Designing a nanobody against a bacterial DUF448 domain-containing protein

This site asks a binder to cover greasy leucine, methionine and proline side chains while satisfying the polar groups among them, including serines, a histidine and exposed backbone. Burying hydrocarbon is generally favorable, but burying a polar group without a partner has a cost. The surface belongs to a bacterial DUF448 domain-containing protein and spans helices, strands and loops.

Target sequence: MSMKRAVPVRLCIGCGGRDAQSRLLRFTVGAGGTLMPGSGNGRGGYLHPQRRCVQAFATARTRFVRSLGVVVSREMRERYATLLEHSATLLP

Starting nanobody: QVQLQESGGGLVQAGGSLRLSCAASGRAFSRYIMGWFRQAPGKEREFVAAVSSSGRVTYNADSVKGRFTISRDNAKNTVSLQMNSLKPEDTAVYYCAAFLISRRRGGIKEYWGQGTQVTVSS

Structure prediction before any mutation:
Amino acid sequence: MSMKRAVPVRLCIGCGGRDAQSRLLRFTVGAGGTLMPGSGNGRGGYLHPQRRCVQAFATARTRFVRSLGVVVSREMRERYATLLEHSATLLP
Amino acid sequence: QVQLQESGGGLVQAGGSLRLSCAASGRAFSRYIMGWFRQAPGKEREFVAAVSSSGRVTYNADSVKGRFTISRDNAKNTVSLQMNSLKPEDTAVYYCAAFLISRRRGGIKEYWGQGTQVTVSS
């Protein structure tokens, strides 16, 4: 009996859906609640590369963002979402 | 894939200015979100600024708001960081980074430069 390596499955913090980590946009929360794309030290989260998910994250109520383990203001989420939305190849 | 090379670091007096540049080689530069990060000795790498792939939207860390300006030139495959009103606490190695959505897999790819030292003396 062969055991496959587990494919990491993560929650999209925008829509609440689960998906393979490889299909999600990783972000990291830095000092002061600043959001950065990609890998980094510290807590982070995952988003589908779709407008719906990015927008849901930007406007999410506090309980959706508690899974980050850190406080990230709505202002910081909205600024990050705007950055992603102006990167046209991200959200067809 | 993309390779990134920073330049423009050096020693500058507090209150002075410095302009960092990052040259990107490879295809599809205009699809990347570009950013600057920095790391001081004994500290975690921190975000400084980012610019959307179109160049229309920028995003700065609060610690550099009003002092640093990120810009990009998609025709020349470069991104720059204009640093004004420099303070000793801005001393760090500055890294250029590029972020791209993978069309085939849906994830994000990230590429990093080797860094350029900025030292601000009092």

All structures and binding outcomes here are predictions from a modeled interface, with nothing measured. Numbering runs sequentially along each chain, without an antibody scheme. Residues belong to the nanobody unless marked as the target's, and CDR1 to CDR3 are its binding loops. Each step mutates the parent sequence, meaning the best design so far.

1. Does p.Ser54Asn/p.Arg103Ile do anything to binding? Ser54 in CDR2 hydrogen-bonds to the backbone of target His86, while Arg103 in CDR3 has no steady partner. Yes, it strengthens predicted binding, and this becomes the parent sequence. Asn54 keeps that bond and also engages the histidine side chain. Ile103 settles against target Ala88, Leu90 and Leu91, a greasy patch that probably suits it better than a charged residue. Either mutation could carry the gain.

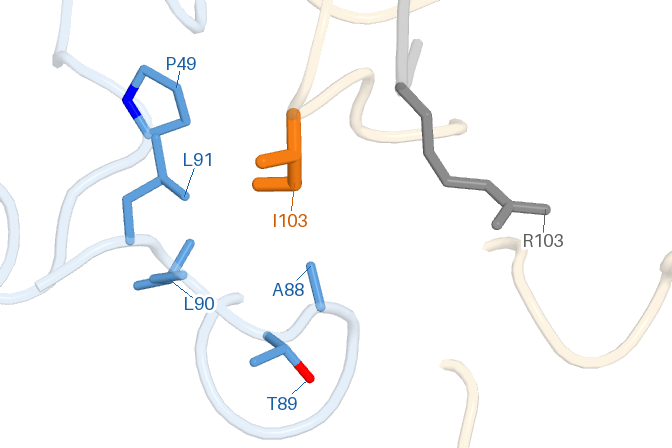
The p.Arg103Ile mutation near target Ala88, Leu90 and Leu91, with the old binder laid onto the new pose; the old side chain is gray, the new orange and the target blue. In every panel, a dashed line is a polar contact in that particular model; the text goes by what most predictions agree on, which may be fewer bonds.

2. What happens with p.Thr58Asp/p.Tyr59Val/p.Arg105Lys? In CDR2, Thr58 has no steady contact, while Tyr59 touches target Thr34, Leu35 and Arg79 and bonds to the Leu35 backbone. Arg105 in CDR3 grazes target Ser22 and Arg23. Predicted binding stays put, as does the parent sequence. Val59 retains only target Arg79, but Asp58 forms a salt bridge with that arginine, perhaps offsetting the loss. Lys105 remains peripheral.

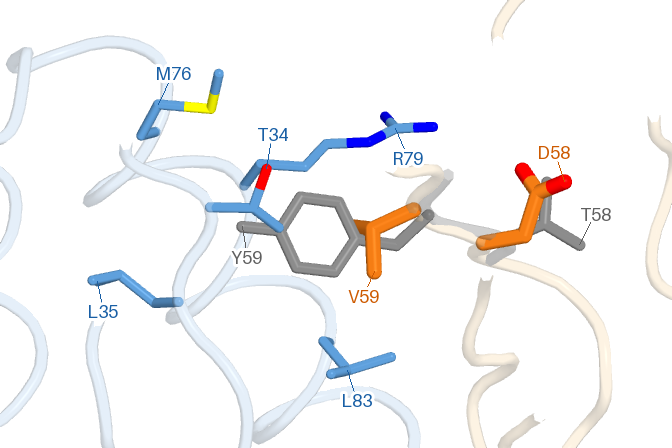
The p.Thr58Asp/p.Tyr59Val mutations near target Thr34, Leu35 and Arg79.

3. Is p.Ser53Trp/p.Asn54Lys/p.Gly107Arg predicted to improve on the parent sequence? Ser53 in CDR2 hydrogen-bonds to target His86 and Ser87, Asn54 holds target His86, and Gly107 in CDR3 pairs backbone to backbone with target Ser22 and Leu24. No, it is a setback and is dropped. Trp53 reaches target Ala88, but Lys54 loses the histidine and Arg107 loses the backbone pairing. The added bulk apparently cannot repay the missing hydrogen bonds.

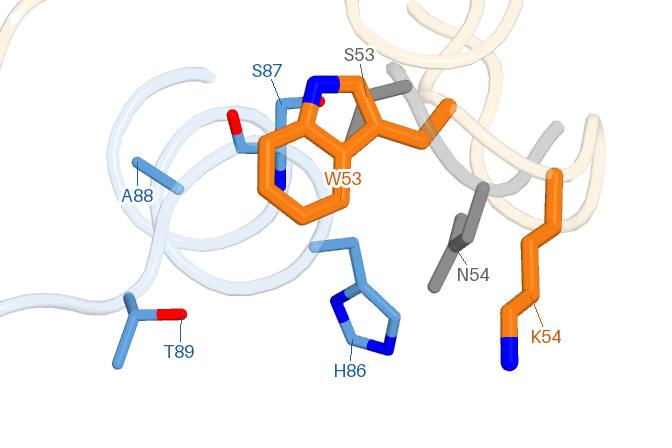
The p.Ser53Trp/p.Asn54Lys mutations near target His86, Ser87 and Ala88.

4. Does binding survive p.Asn54Tyr/p.Arg105Ser/p.Gly107Glu intact? Asn54 bonds to target His86, Arg105 skims the site's edge, and Gly107 pairs with the target backbone. Yes, predicted binding is about the same, and the parent sequence stays. Tyr54 and Glu107 make no steady contacts, and Ser105 remains marginal. New contacts from Ile103 to target Pro49 and Ile108 to target Gly38 may compensate, but the contacts do not fully explain this tolerance.

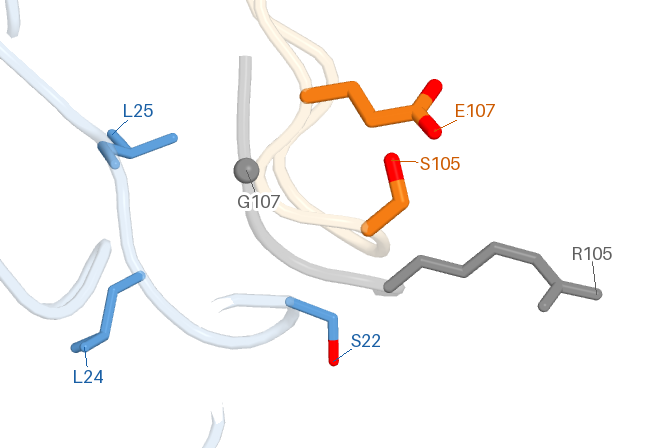
The p.Arg105Ser/p.Gly107Glu mutations near target Ser22, Leu24 and Leu25.

5. Does p.Ser53Ala/p.Phe99Ile/p.Ile101Phe change binding? Ser53 bonds to target His86 and Ser87. In CDR3, Phe99 covers target Pro37 and Gly38, and Ile101 touches target Leu25 and Ala88. Yes, it greatly weakens predicted binding and is discarded. Ala53, lacking a hydroxyl, keeps only its own backbone's hydrogen bond, and Ile99 loses target Gly38. Phe101 reaches more widely, to target Pro37, Leu84 and Thr89, but may displace its loop, since Ile103 and Gly107 both lose contacts.

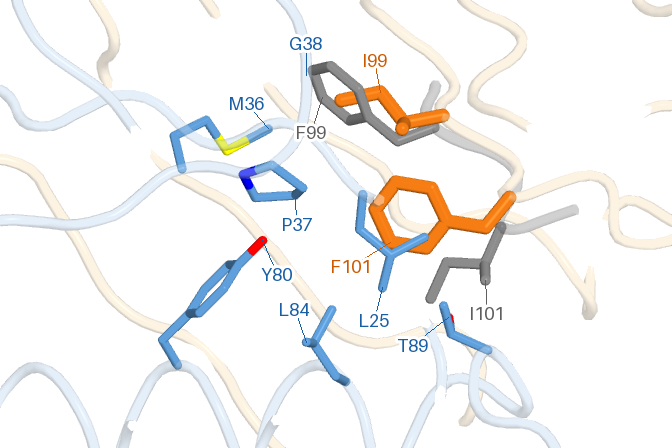
The p.Phe99Ile/p.Ile101Phe mutations near target Leu25, Pro37, Gly38 and Leu84.

6. What follows from p.Ser53Glu/p.Ile103Val/p.Gly107Val? Ser53 bonds to target His86 and Ser87, Ile103 covers target Ala88, Leu90 and Leu91, and Gly107 pairs with target Ser22 and Leu24. Predicted binding falls sharply, so the parent sequence stands. Glu53 bonds only to the target Ser87 side chain, the shorter Val103 shifts to target Thr89 and Leu91, and Val107 loses the pairing. Both loops seem less well seated.

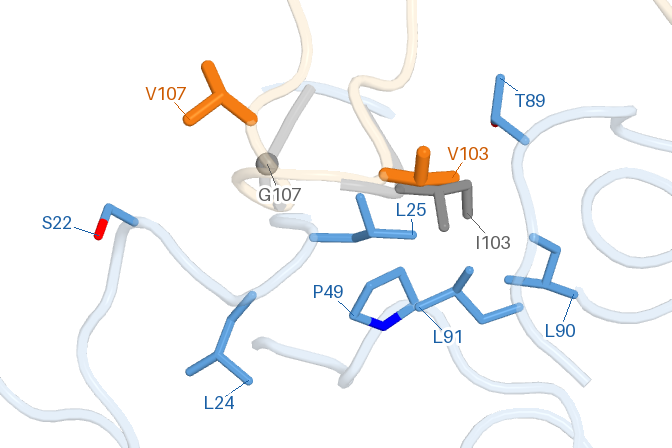
The p.Ile103Val/p.Gly107Val mutations near target Ser22, Leu24, Thr89 and Leu91.

7. Is p.Ile101Leu/p.Ile108Val/p.Glu110Gln expected to be an improvement? In CDR3, Ile101 touches target Leu25 and Ala88, Ile108 touches target Leu25 and Pro37, and Glu110 bonds to the backbone and side chain of target Ser39. Yes, the prediction improves, giving a new parent sequence. Leu101 moves to target Leu84, Val108 adds target Gly38, and Gln110 keeps just the backbone bond. These modest reshapings may fit the hydrophobic surface better, though none is tested alone.

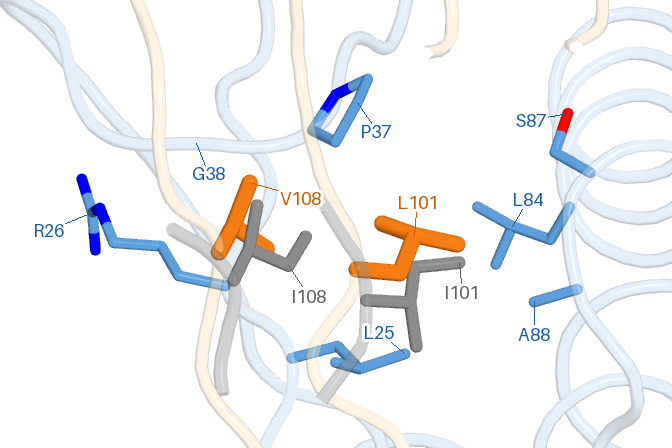
The p.Ile101Leu/p.Ile108Val mutations near target Leu25, Pro37, Gly38 and Leu84.

8. Does binding come through p.Arg31Ser/p.Ser52Thr/p.Ser53Gln intact? Arg31 in CDR1 brushes target Ser87, Ser52 in CDR2 rests against target His86, and Ser53 bonds to both. No, predicted binding weakens greatly, and the variant is dropped. Ser31 has no steady contact and Thr52 keeps the histidine, but Gln53 makes no hydrogen bonds to the target. Neighboring Asn54 also loses much of its grip, suggesting that this turn has little room for larger residues.

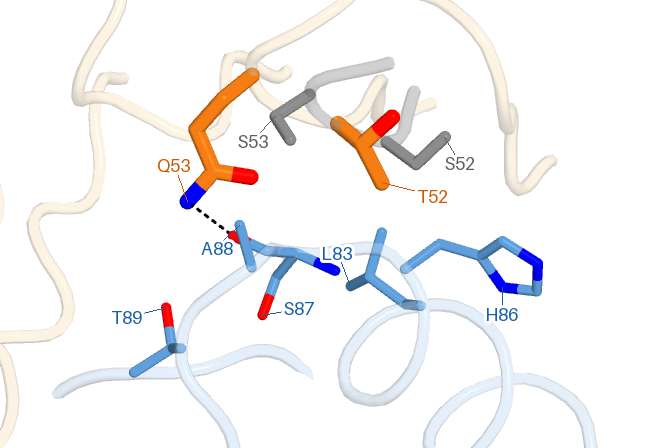
The p.Ser52Thr/p.Ser53Gln mutations near target His86 and Ser87.

9. Does p.Val57Ser/p.Phe99Ile/p.Ile103Arg affect binding? Val57 in CDR2 touches target Thr82 and His86, Phe99 covers target Met36 and Pro37, and Ile103 spans target Pro49, Ala88, Leu90 and Leu91. Yes, predicted binding is far weaker, so nothing carries forward. Ser57 gains a bond to target His86 but loses Thr82. Ile99 gives up target Met36, and Arg103 gives up target Ala88 and Leu90. The new bond probably cannot replace so much nonpolar contact.

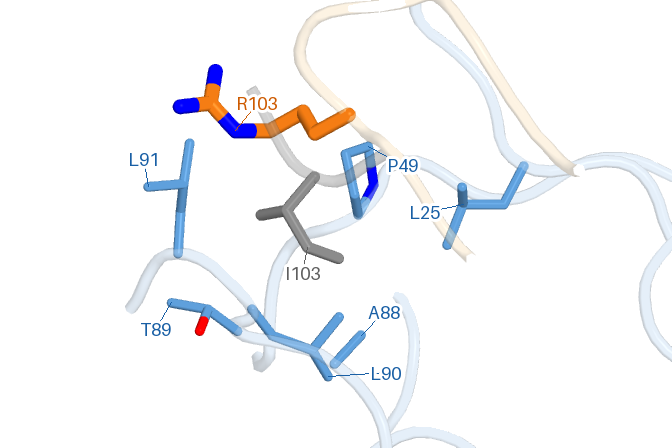
The p.Ile103Arg mutation near target Pro49, Ala88, Leu90 and Leu91.

10. What happens if CDR1 receives p.Arg31Phe/p.Ile33Arg? Arg31 only grazes target Ser87, while Ile33 lies against target Leu83 and Ser87. Predicted binding drops steeply, and the parent sequence stays. The modeled complex is too uncertain for new contacts to be read. Forcing a long, charged arginine against the target's leucine is a plausible cause, though Phe31 may contribute.

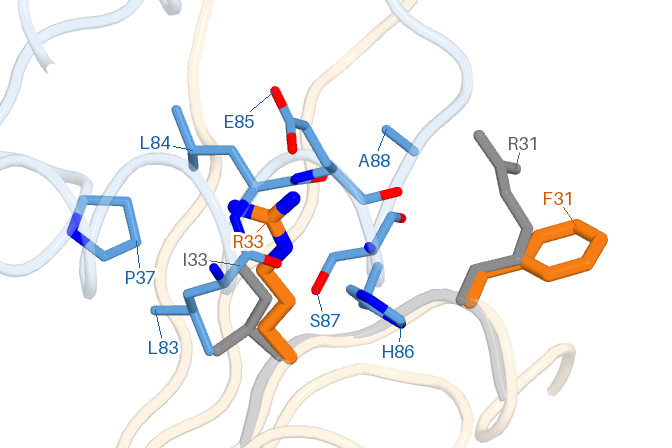
The p.Arg31Phe/p.Ile33Arg variant laid onto the earlier design's pose, near target Leu83 and Ser87.

11. Is p.Arg56Asp/p.Ser102Asn predicted to beat the parent sequence? Arg56 in CDR2 leans on target His86, and Ser102 in CDR3 brushes target Leu25. No, it is roughly equal and is not kept. Asp56 and Asn102 make only glancing contact with those same partners, and Ser53 loses its bond to the target His86 backbone. Tolerance of a charge reversal suggests that position 56 faces mostly solvent.

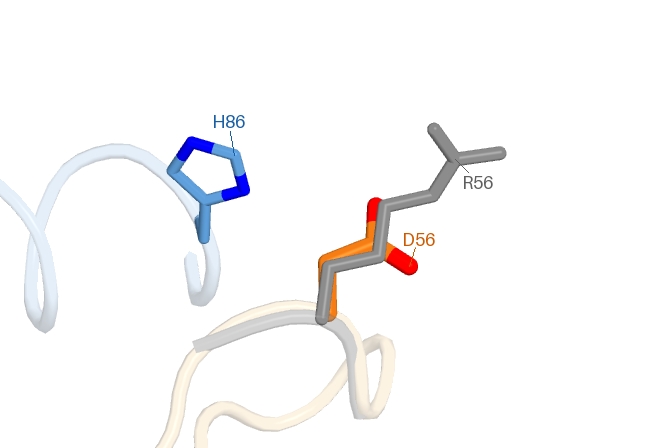
The p.Arg56Asp mutation beside target His86.

12. Does binding survive p.Ser102Trp/p.Arg105Tyr? Ser102 skims target Leu25, and Arg105 skims target Ser22 and Arg23. Yes, predicted binding is intact but no better, so the parent sequence remains. Both aromatic rings stay as marginal as the residues they replace, probably because they point away from the target.

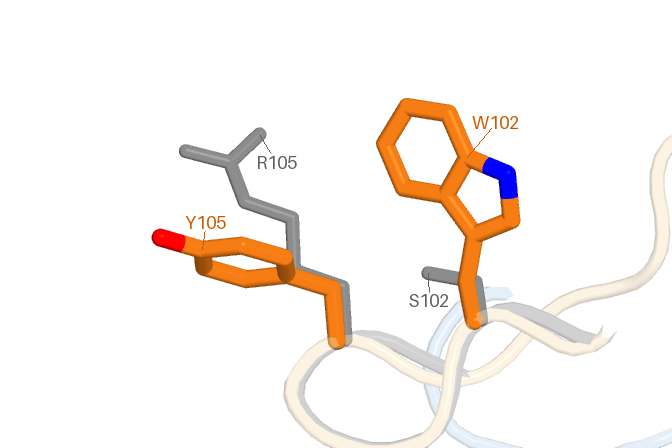
The p.Ser102Trp/p.Arg105Tyr mutations, with no target residue close enough to draw.

13. Does p.Ile103Arg/p.Val108Ile/p.Gln110Glu, which restores starting residues, alter binding? Ile103 covers target Pro49, Ala88, Leu90 and Leu91, Val108 touches target Leu25, Pro37 and Gly38, and Gln110 bonds to the target Ser39 backbone. Yes, it weakens predicted binding greatly and is set aside. Glu110 regains its bond to the serine side chain, but Ile108 loses target Gly38 and Arg103 holds only target Thr89 and Leu91. As in step 9, arginine seems poorly matched to this patch, although it is not changed alone.

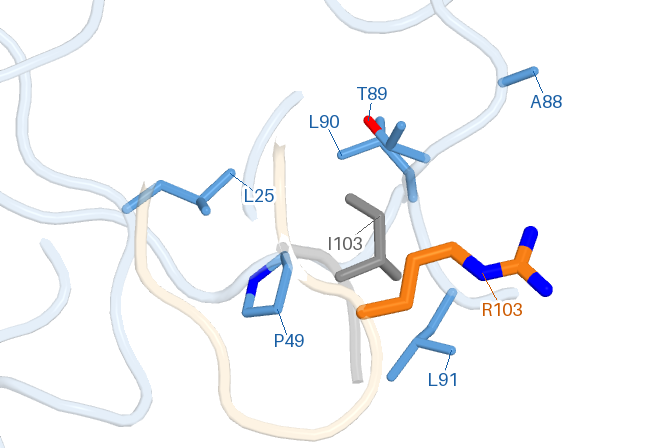
The p.Ile103Arg mutation near target Pro49, Thr89, Leu90 and Leu91.

14. What does p.Arg105Trp/p.Gly106Glu do to binding? Arg105 brushes target Ser22 and Arg23, and Gly106 in CDR3 lightly follows target Ser22 through Leu25. Predicted binding decreases sharply, and the variant is dropped. Both new residues bond through their backbones to target Ser22, yet Gly107 loses target Leu24 and Ile103 loses target Ala88 and Leu90. Because position 105 accepts other replacements, losing the flexibility of Gly106 is the likelier cause.

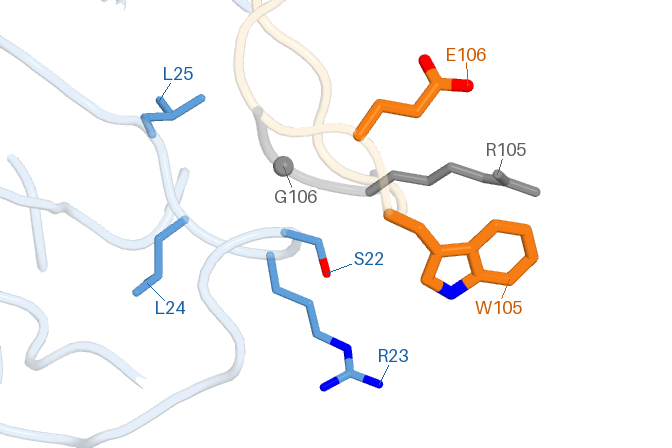
The p.Arg105Trp/p.Gly106Glu mutations near target Ser22, Arg23, Leu24 and Leu25.

15. Is p.Ala50Leu/p.Thr58Ser expected to improve on the parent sequence? In CDR2, Ala50 touches target Met36 and Thr58 has no steady partner. Yes, it is a predicted improvement and becomes the parent sequence. Leu50 reaches target Pro37 as well as Met36, and Ile33 also meets that proline, though Phe99 loses the methionine. Ser58 makes no steady contact, so leucine filling a hydrophobic gap is the likelier explanation.

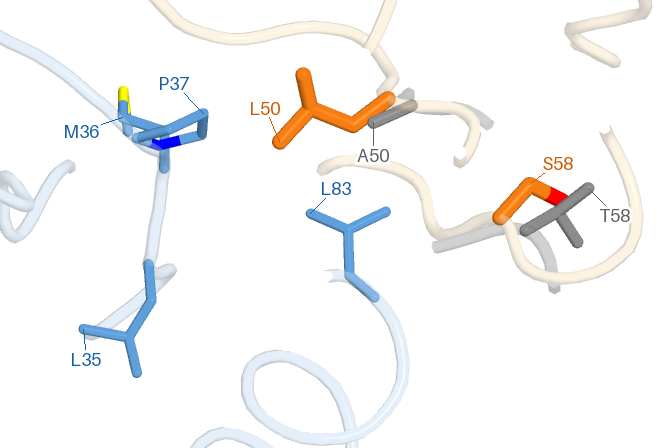
The p.Ala50Leu/p.Thr58Ser mutations near target Met36, Pro37 and Leu83.

16. Does binding withstand p.Ser53Asn/p.Phe99Ile? Ser53 bonds to the backbones of target His86 and Ser87, and Phe99 rests on target Pro37. No, predicted binding is far weaker, and the parent sequence stands. Asn53 keeps only its own backbone's bond, and Asn54 loses its bonds to the target His86 backbone. Ile99 still touches the proline. A disturbed CDR2 turn may be responsible, but every variant carrying Ile99 also fares badly.

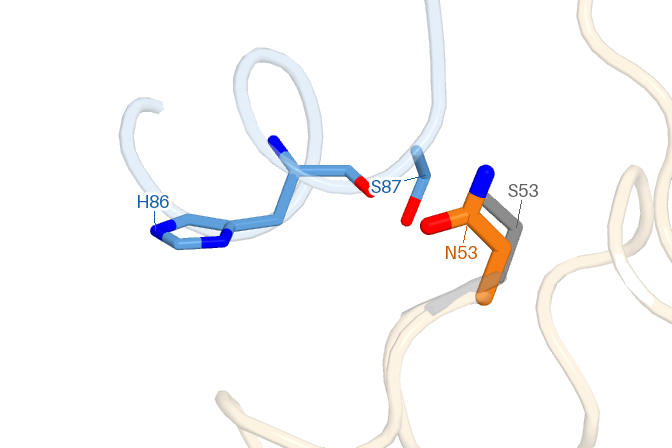
The p.Ser53Asn mutation near target His86 and Ser87.

17. Does p.Tyr59Phe/p.Ile103Pro make a difference? Tyr59 touches target Thr34, Met76, Arg79 and Leu83 and bonds to the target Leu35 backbone, while Ile103 covers target Pro49, Ala88 and Leu91. Yes, it weakens predicted binding and is not kept. Phe59 lacks the bonding hydroxyl and retains only target Arg79 and Leu83, while Pro103 touches just target Thr89. Either loss could matter, although step 2 shows that tyrosine can be replaced in another context.

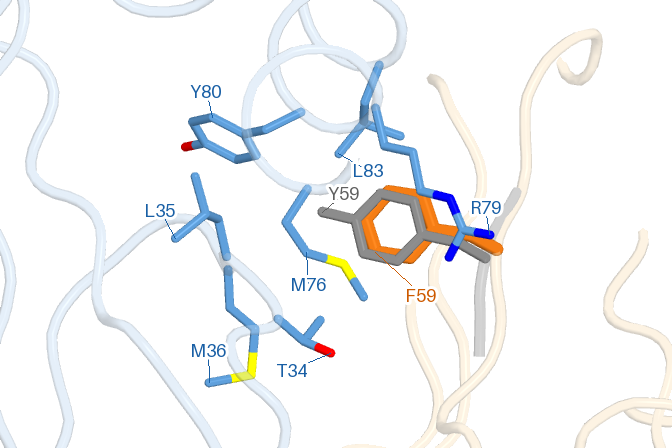
The p.Tyr59Phe mutation near target Thr34, Leu35, Met76 and Arg79.

The best design comes from step 15 and carries p.Ala50Leu/p.Ser54Asn/p.Thr58Ser/p.Ile101Leu/p.Arg103Ile/p.Ile108Val/p.Glu110Gln. It is predicted to bind far better than the start, with a confidently modeled interface.

Final nanobody: QVQLQESGGGLVQAGGSLRLSCAASGRAFSRYIMGWFRQAPGKEREFVALVSSNGRVSYNADSVKGRFTISRDNAKNTVSLQMNSLKPEDTAVYYCAAFLLSIRRGGVKQYWGQGTQVTVSS

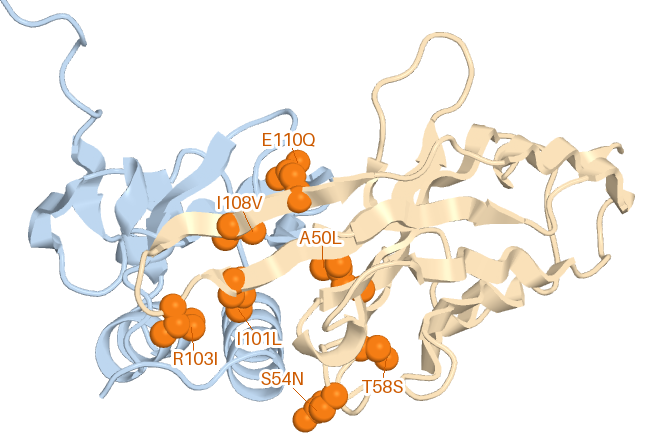
The whole final complex, with the target pale blue, the binder pale orange and side chains that differ from the start as orange spheres.

For this target, the predictions favor well-fitted nonpolar side chains: Ile33, Leu50 and Phe99 around target Pro37, framework Phe37 and Phe47 against target Met36, Leu101 at target Leu84, Ile103 among target Pro49, Ala88 and Leu91, and Val108 at target Leu25. Val57 and Tyr59 cover the target helix around Leu83.

The favored polar anchors are a small, hydroxyl-bearing Ser53 and an Asn54 amide at target His86 and Ser87, the Gly107 backbone at target Ser22 and Leu24, and Gln110 at target Ser39. Positions 54, 59 and 107 each tolerate replacement in one combination, while 56, 58, 102 and usually 105 appear permissive.

The predictions argue against replacing Ser53, Phe99 or Gly106, putting arginine at 33 or 103, and shortening Ile103. Because mutations are always tested together, these preferences remain inferences.